Designing a nanobody against archaeal translation initiation factor 2 subunit beta

A small alanine, set in a loop with cysteines close by, marks the binding site on the target, archaeal translation initiation factor 2 subunit beta.

Target sequence: MTKSDYENLLDRIKDKLGDTDNESQTRFELPVVDVMWEGQKTFLRNFSEFPKILRRDPQKVLQYLSKEFAVPAEMQGDKAMFVGRRAPDDFTRLFQIYVKDYLECTTCKSPDTKILKENRISFLICEACGAKSTLKGKYA

Starting nanobody: QLQLVESGGGLVQAGGSLRLSCTASGSAYRMGWFRQGPGKEREFVAVIIIDRGATYYVDSVKGRFTISRDNAKNTLYLQMNSLKSEDTAVYYCAASRTRSGKYDYWGKGTRVTVSS

A model of the two together, with the target as the first chain:
């Protein structure tokens, strides 16, 4: 007698979960950048949060930012210093590009990836779908 | 050993729906669906990470296919809606017990044919 009501509830739950799962798969959320200027230098004061969330080598992430800005950069504890004044939005944009180009699986778009180096070739290994692809680029 | 048994394949008209099932004999870190169309290599379709419930799909099926799991029955589902002729394939259930990049456990597959 109550099976029909139960089945209707399950259908509504499945619809919500399916939509939410699809939308959340496309939302990898980065920390908000904390940028301060001192003279002609820029400090990303929460730099260390980004390699941790990305599960990437901090030096490689710093290299990426330094080369994309075309300026010298240095880690200073949890902060990173860059020569010149750079807008917070520039950091946000470069991290978003980094996620798409060096983090997300090319097959399933999962951010749960790792880099494996074999014979001087870097591979992106997806821990969700299992895909293995060659990671080409200066910052692997 | 983890054993996987698929069911639910069949013939369906384009635009139609099917639900595939896969019963597992034990636990896994992740379970997923792969498919192999005529003359093609096996390709990834969808995966669920068992502990987190996170799901991921190949782009060609996003919005049409939904992967889910019934924990009580240890059964994986693939709801396939808005089917296209390109979806014609043998669908395989696969599992891994670890975060490694390999799927070590495979079912025998279930055939899905989508006709015009």
């Amino acid at each position: 007698m109550t099976k029909s009501d139960y089945e209707n509830l399950l259908d509504r739950i499945k619809d919500k979960l399916g939509d939410t799962d699809n939308e959340s798969q496309t939302r990898f959320e980065l920390p908000v950048v904390d940028v301060m200027w001192e003279g002609q230098k820029t400090f990303l004061r929460n730099f260390s949060e980004f390699p941790k969330i990305l599960r990437r080598d901090p030096q490689k992430v710093l290299q990426y930012l330094s080369k994309e800005f075309a300026v010298p950069a240095e880690m200073q504890g949890d902060k990173a210093m860059f020569v010149g004044r750079r807008a917070p939005d520039d950091f946000t944009r470069l991290f978003q590009i980094y996620v798409k180009d060096y983090l997300e699986c090319t097959t399933c778009k999962s951010p749960d990836t790792k880099i494996l180096k074999e014979n001087r070739i870097s591979f992106l290994i997806c821990e969700a779908c299992g895909a293995k692809s060659t990671l080409k680029g200066k910052y692997a | 050993q983890l054993q996987l048994v698929e069911s639910g394949g069949g013939l369906v008209q384009a635009g139609g729906s099917l639900r595939l099932s896969c019963t597992a004999s034990g636990s896994a870190y992740r379970m997923g669906w792969f498919r192999q169309g005529p003359g093609k290599e096996r390709e990834f379709v969808a995966v669920i990470i068992i502990d987190r419930g996170a799901t991921y799909y190949v782009d060609s099926v996003k919005g049409r296919f939904t992967i889910s799991r019934d924990n009580a029955k240890n059964t994986l589902y693939l709801q396939m809606n808005s089917l296209k002729s390109e979806d014609t394939a043998v669908y395989y259930c696969a599992a891994s017990r670890t975060r490694s990049g390999k799927y070590d456990y495979w079912g025998k597959g279930t055939r899905v044919t989508v006709s015009s």

All structures and binding changes here are computational predictions, not observations. Numbering is sequential along each chain, not by an antibody scheme.

That alanine is the target's Ala128. At the start, binder Val47, Ile49 and Tyr56 lie against it, while binder Arg52, Asp59 and Arg99 form salt bridges with target Asp112, Lys109 and Glu127, respectively. Each round mutates the working design, the best so far.

Round 1. What does R52H/Y56M do in the CDR2 region?

Prediction: The nanobody binds far more weakly, and cannot be placed reliably on the target. Binder Arg52 and Tyr56 both bonded to target Asp112, and the tyrosine also covered Cys108, Ser110, Pro111 and Ala128. Losing either the charge or the broad ring could be responsible.

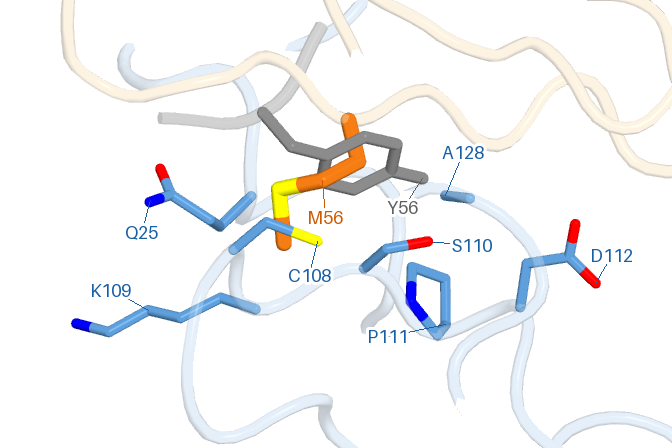
Y56M near target Cys108, Pro111 and Asp112, with the old side chain gray, the new one orange and target residues blue. Throughout, dashed lines are the polar contacts of just the one model drawn; the discussion ignores those that don't recur across predictions.

Round 2. What happens when G101I adds a side chain in CDR3?

Prediction: Binding is about the same. Glycine grazed target Ile125, Cys126 and Gly130, whereas isoleucine rests against Ile125 and Gly130. The added contact brings no evident benefit, and glycine stays.

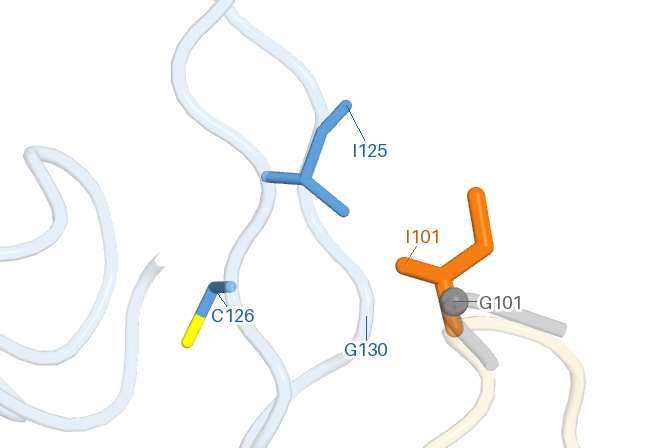
G101I beside target Ile125, Cys126 and Gly130.

Round 3. How does Y103L, further along CDR3, fare?

Prediction: This variant binds far more weakly, with no dependable pose. Binder Tyr103 hydrogen-bonded to the backbone of target Ala128 and lay against Cys129. Leucine is hydrophobic but probably cannot reproduce the flat ring's fit.

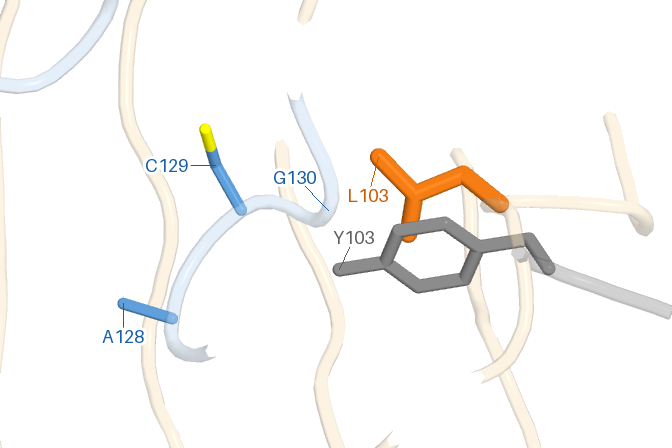
Y103L beside target Ala128, Cys129 and Gly130.

Round 4. What follows from R30L/G53S, in CDR1 and CDR2?

Prediction: The variant binds more tightly and becomes the working design. Binder residue 30 trades a hydrogen bond to the backbone of target Glu127 for nonpolar contact with Ala128. Residue 53 makes no lasting contact before or after. The pose shifts, so that binder Gly101 bonds backbone to backbone with Glu127 and binder Tyr56 leaves Ala128. Neither mutation can be credited alone.

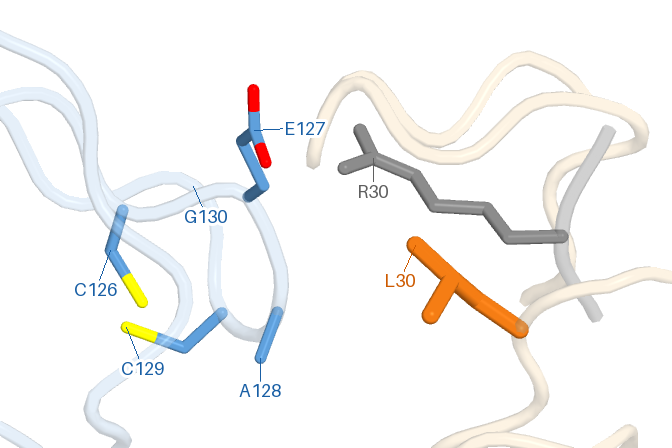
R30L near target Glu127 and Ala128.

Round 5. What does L30K/Y103F do to that design?

Prediction: It binds more tightly, and both mutations are carried forward. Binder Lys30 gives up leucine's contact with target Ala128 and restores the bond to the Glu127 backbone. Phe103 loses tyrosine's hydrogen bond but stays against target Cys129, suggesting that the ring matters more than the hydroxyl.

The pose moves again, bringing binder Ile49 and Tyr56 onto Ala128. Gly101 loses its backbone bond, and binder Arg99 loses a salt bridge it had acquired with target Asp112. The gain belongs to the pair.

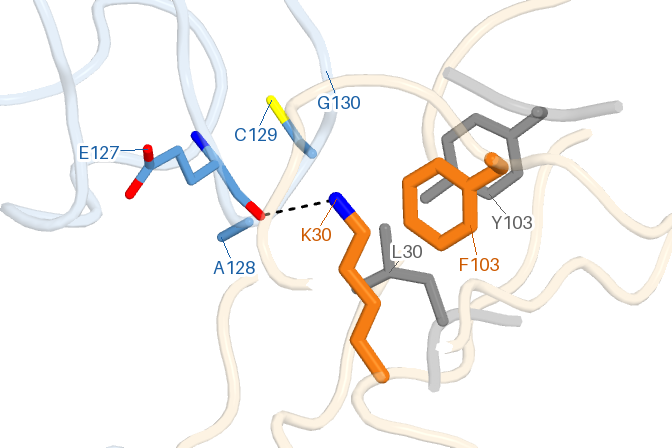
L30K/Y103F around target Glu127, Ala128 and Cys129.

Round 6. What about I49L/Y56D, at either end of CDR2?

Prediction: Binding is far weaker, and no trustworthy pose emerges. Both original residues touched target Ala128. Aspartate replaces a large ring with a short acid near target Asp112, which plausibly hurts, though the reshaped residue 49 may contribute.

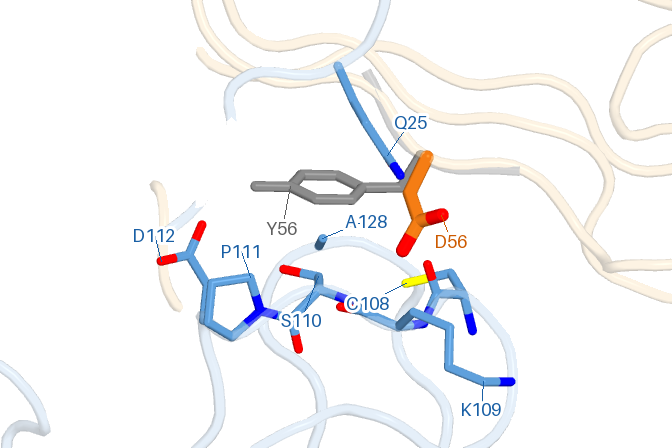
Y56D laid onto the earlier pose, near target Pro111, Asp112 and Ala128.

Round 7. How does the nanobody respond to S53H/R99Y?

Prediction: It binds more weakly. Binder Arg99, in CDR3, paired with target Glu127, which tyrosine only brushes. That loss may outweigh any relief from removing a positive charge near target Arg55. Binder residue 53 still has no steady partner.

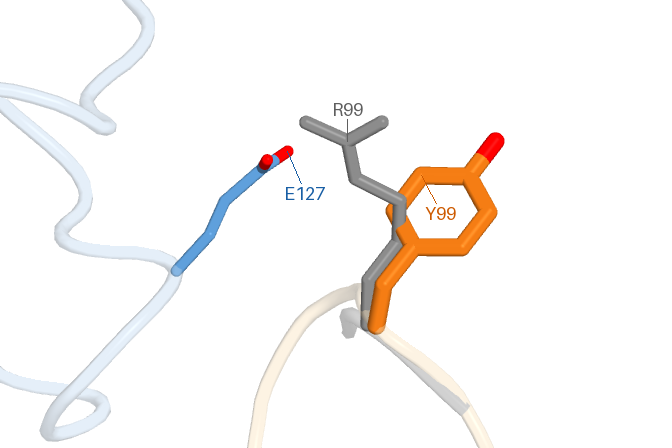
R99Y beside target Glu127, with the old binder laid onto the new pose.

Round 8. What comes of R52E/F103W, a charge reversal and a larger ring?

Prediction: Binding is essentially unchanged, and neither mutation is kept. Binder residue 52 loses its salt bridge to target Asp112 and merely skims Thr26. Trp103 stays against target Cys129 and adds a hydrogen bond to its backbone, while binder Arg99 reaches Asp112 in a shifted pose. Gains and losses may cancel.

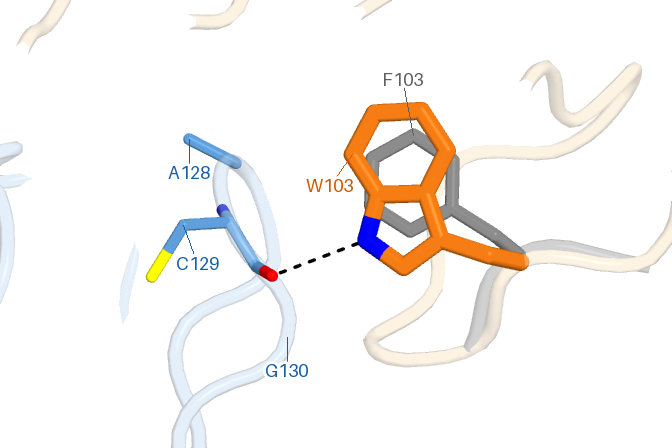
F103W beside target Ala128, Cys129 and Gly130.

Round 9. What is the effect of V47I/A54T, in the framework and CDR2?

Prediction: The design binds far more weakly, and its placement becomes uncertain. Binder Val47 sat against target Ala128, while Ala54 hardly reached Thr26. Both side chains grow, so crowding is plausible, but it cannot be pinned on either.

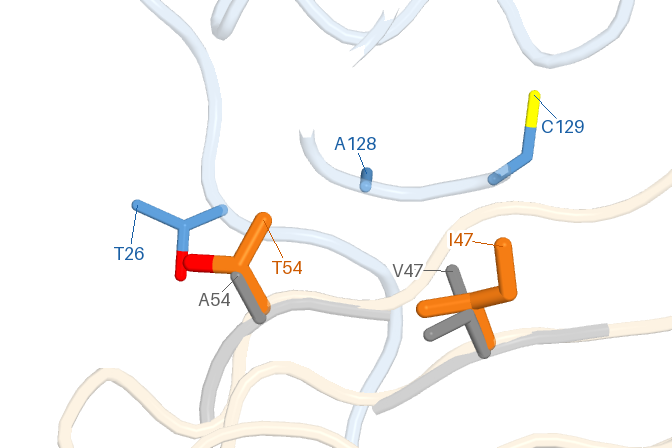
V47I/A54T laid onto the earlier pose, near target Thr26 and Ala128.

Round 10. Where does T55I/Y56D lead?

Prediction: Binding is far weaker, with no reliable pose. Binder Thr55 had only glancing contact with target Ser24 and Gln25, whereas Tyr56 covered the loop around Pro111. As in round 6, suspicion falls on replacing the ring, though Y56D is not isolated.

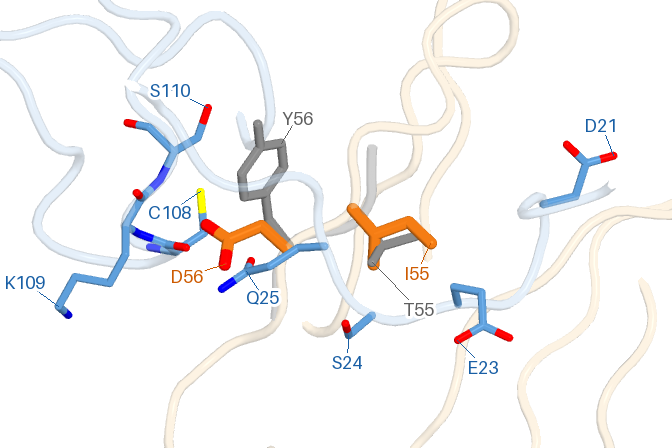
T55I/Y56D laid onto the earlier pose, near target Ser24, Gln25 and Cys108.

Round 11. How does R99L/G101D play out in CDR3?

Prediction: The nanobody binds far more weakly and finds no convincing position. Leucine cannot keep arginine's salt bridge to target Glu127, and aspartate puts an acid where glycine skirted that same glutamate. Lost attraction and new repulsion could both contribute.

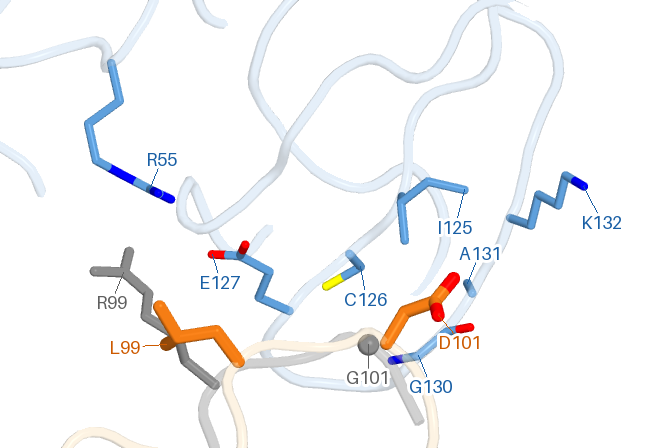
R99L/G101D laid onto the earlier pose, near target Arg55, Ile125 and Glu127.

Round 12. What does T55L do on its own?

Prediction: Binding hardly changes, so threonine stays. It lightly touched target Ser24 and Gln25, and leucine touches Asn22 and Gln25 just as lightly. This position appears peripheral.

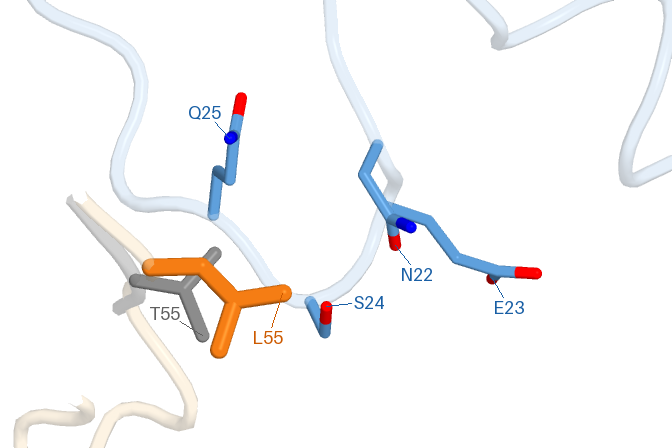
T55L near target Asn22, Ser24 and Gln25.

Round 13. What results from A54R/Y56V?

Prediction: This pair binds far more weakly, leaving the pose unresolved. Valine is nonpolar but probably too small to span target Cys108, Ser110, Pro111 and Ala128 as tyrosine did. A bulky arginine where alanine grazed target Thr26 may also interfere.

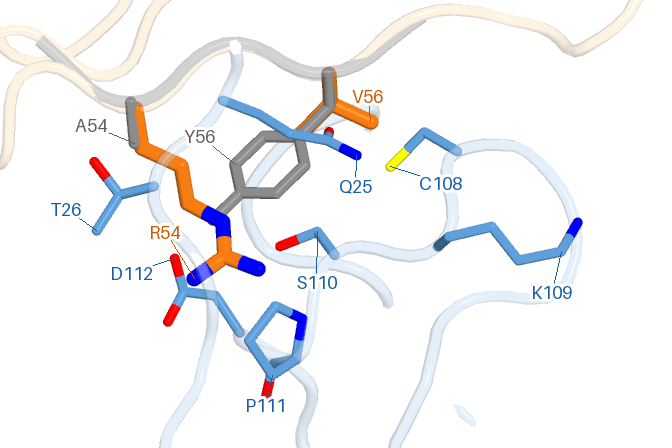
A54R/Y56V laid onto the earlier pose, near target Thr26, Cys108 and Pro111.

Round 14. How does G101P affect binding?

Prediction: The variant binds more tightly and takes over as the working design. Glycine's faint contacts give way to proline lying against target Lys114, Ile125 and Glu127, and binder Arg99 gains a salt bridge to Asp112. Isoleucine added contact without benefit in the starting design, so proline's shape or its stiffening of the loop may be what counts.

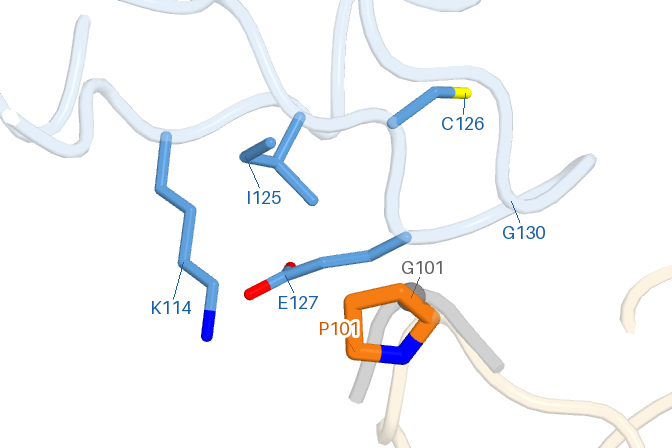
G101P beside target Lys114, Ile125 and Glu127.

Round 15. What if K30R/P101G restores two starting residues?

Prediction: The result binds far more weakly. Binder Arg30 keeps lysine's hydrogen bonds to the backbones of target Glu127 and Ala128, and also leans on Ala128. Glycine gives up proline's contacts and only grazes target Gly130, and binder Arg99 loses Asp112. The contacts point toward proline's removal, but arginine may share the cost.

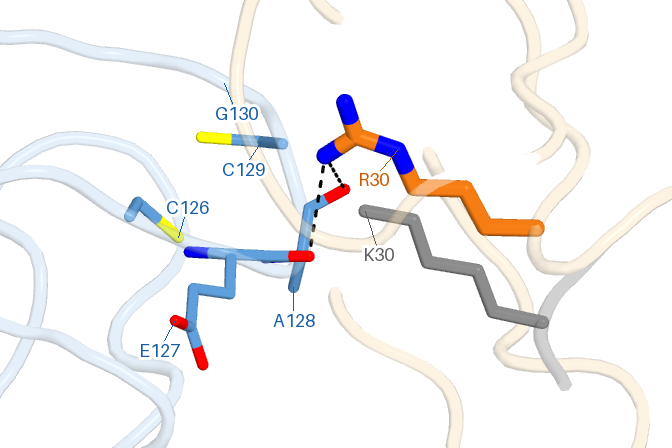
K30R near target Glu127 and Ala128.

Round 16. What does A54Y bring to CDR2?

Prediction: The nanobody binds more weakly. Alanine scarcely met target Ser24, and tyrosine only brushes Asn22 and Ser24, while binder Arg52 loses its salt bridge to Asp112. The ring may disturb the loop, although round 8 lost that bridge without a net penalty, so the contacts explain this only partly.

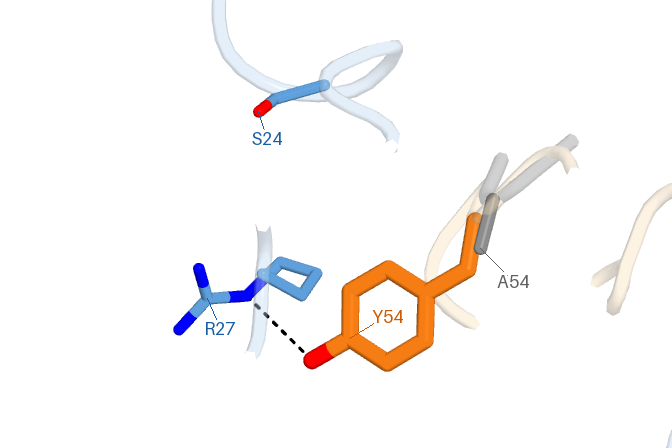
A54Y near target Ser24 and Arg27.

The best design overall comes from round 14. It carries R30K/G53S/G101P/Y103F and is predicted to bind far more tightly than the start, with moderate confidence in the modelled interface.

Final sequence: QLQLVESGGGLVQAGGSLRLSCTASGSAYKMGWFRQGPGKEREFVAVIIIDRSATYYVDSVKGRFTISRDNAKNTLYLQMNSLKSEDTAVYYCAASRTRSPKFDYWGKGTRVTVSS

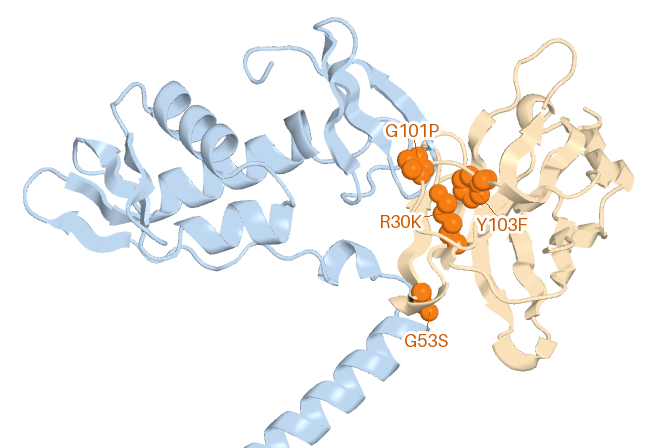
The final complex, with the target pale blue, the binder pale orange and side chains that differ from the start as orange spheres.

The predictions favor a binder that covers the target's cysteine-bearing loops with closely fitting nonpolar side chains. Binder Val47 and Ile49 meet Ala128, Phe44 meets Cys108 and Cys129, and Tyr56 spans both loops. Binder position 103 appears to need an aromatic ring against Cys129, and proline suits position 101 beside target Ile125.

Around this core, they favor binder Lys30 bonding to the backbones of Glu127 and Ala128, arginines at 52 and 99 facing the acidic Asp112 and Glu127, and Asp59 facing target Lys109. They disfavor leucine at 103 and tyrosine at 54. On the less direct evidence of paired mutations, they also argue against replacing Tyr56 or Arg99, enlarging Val47, or putting an acid at 101.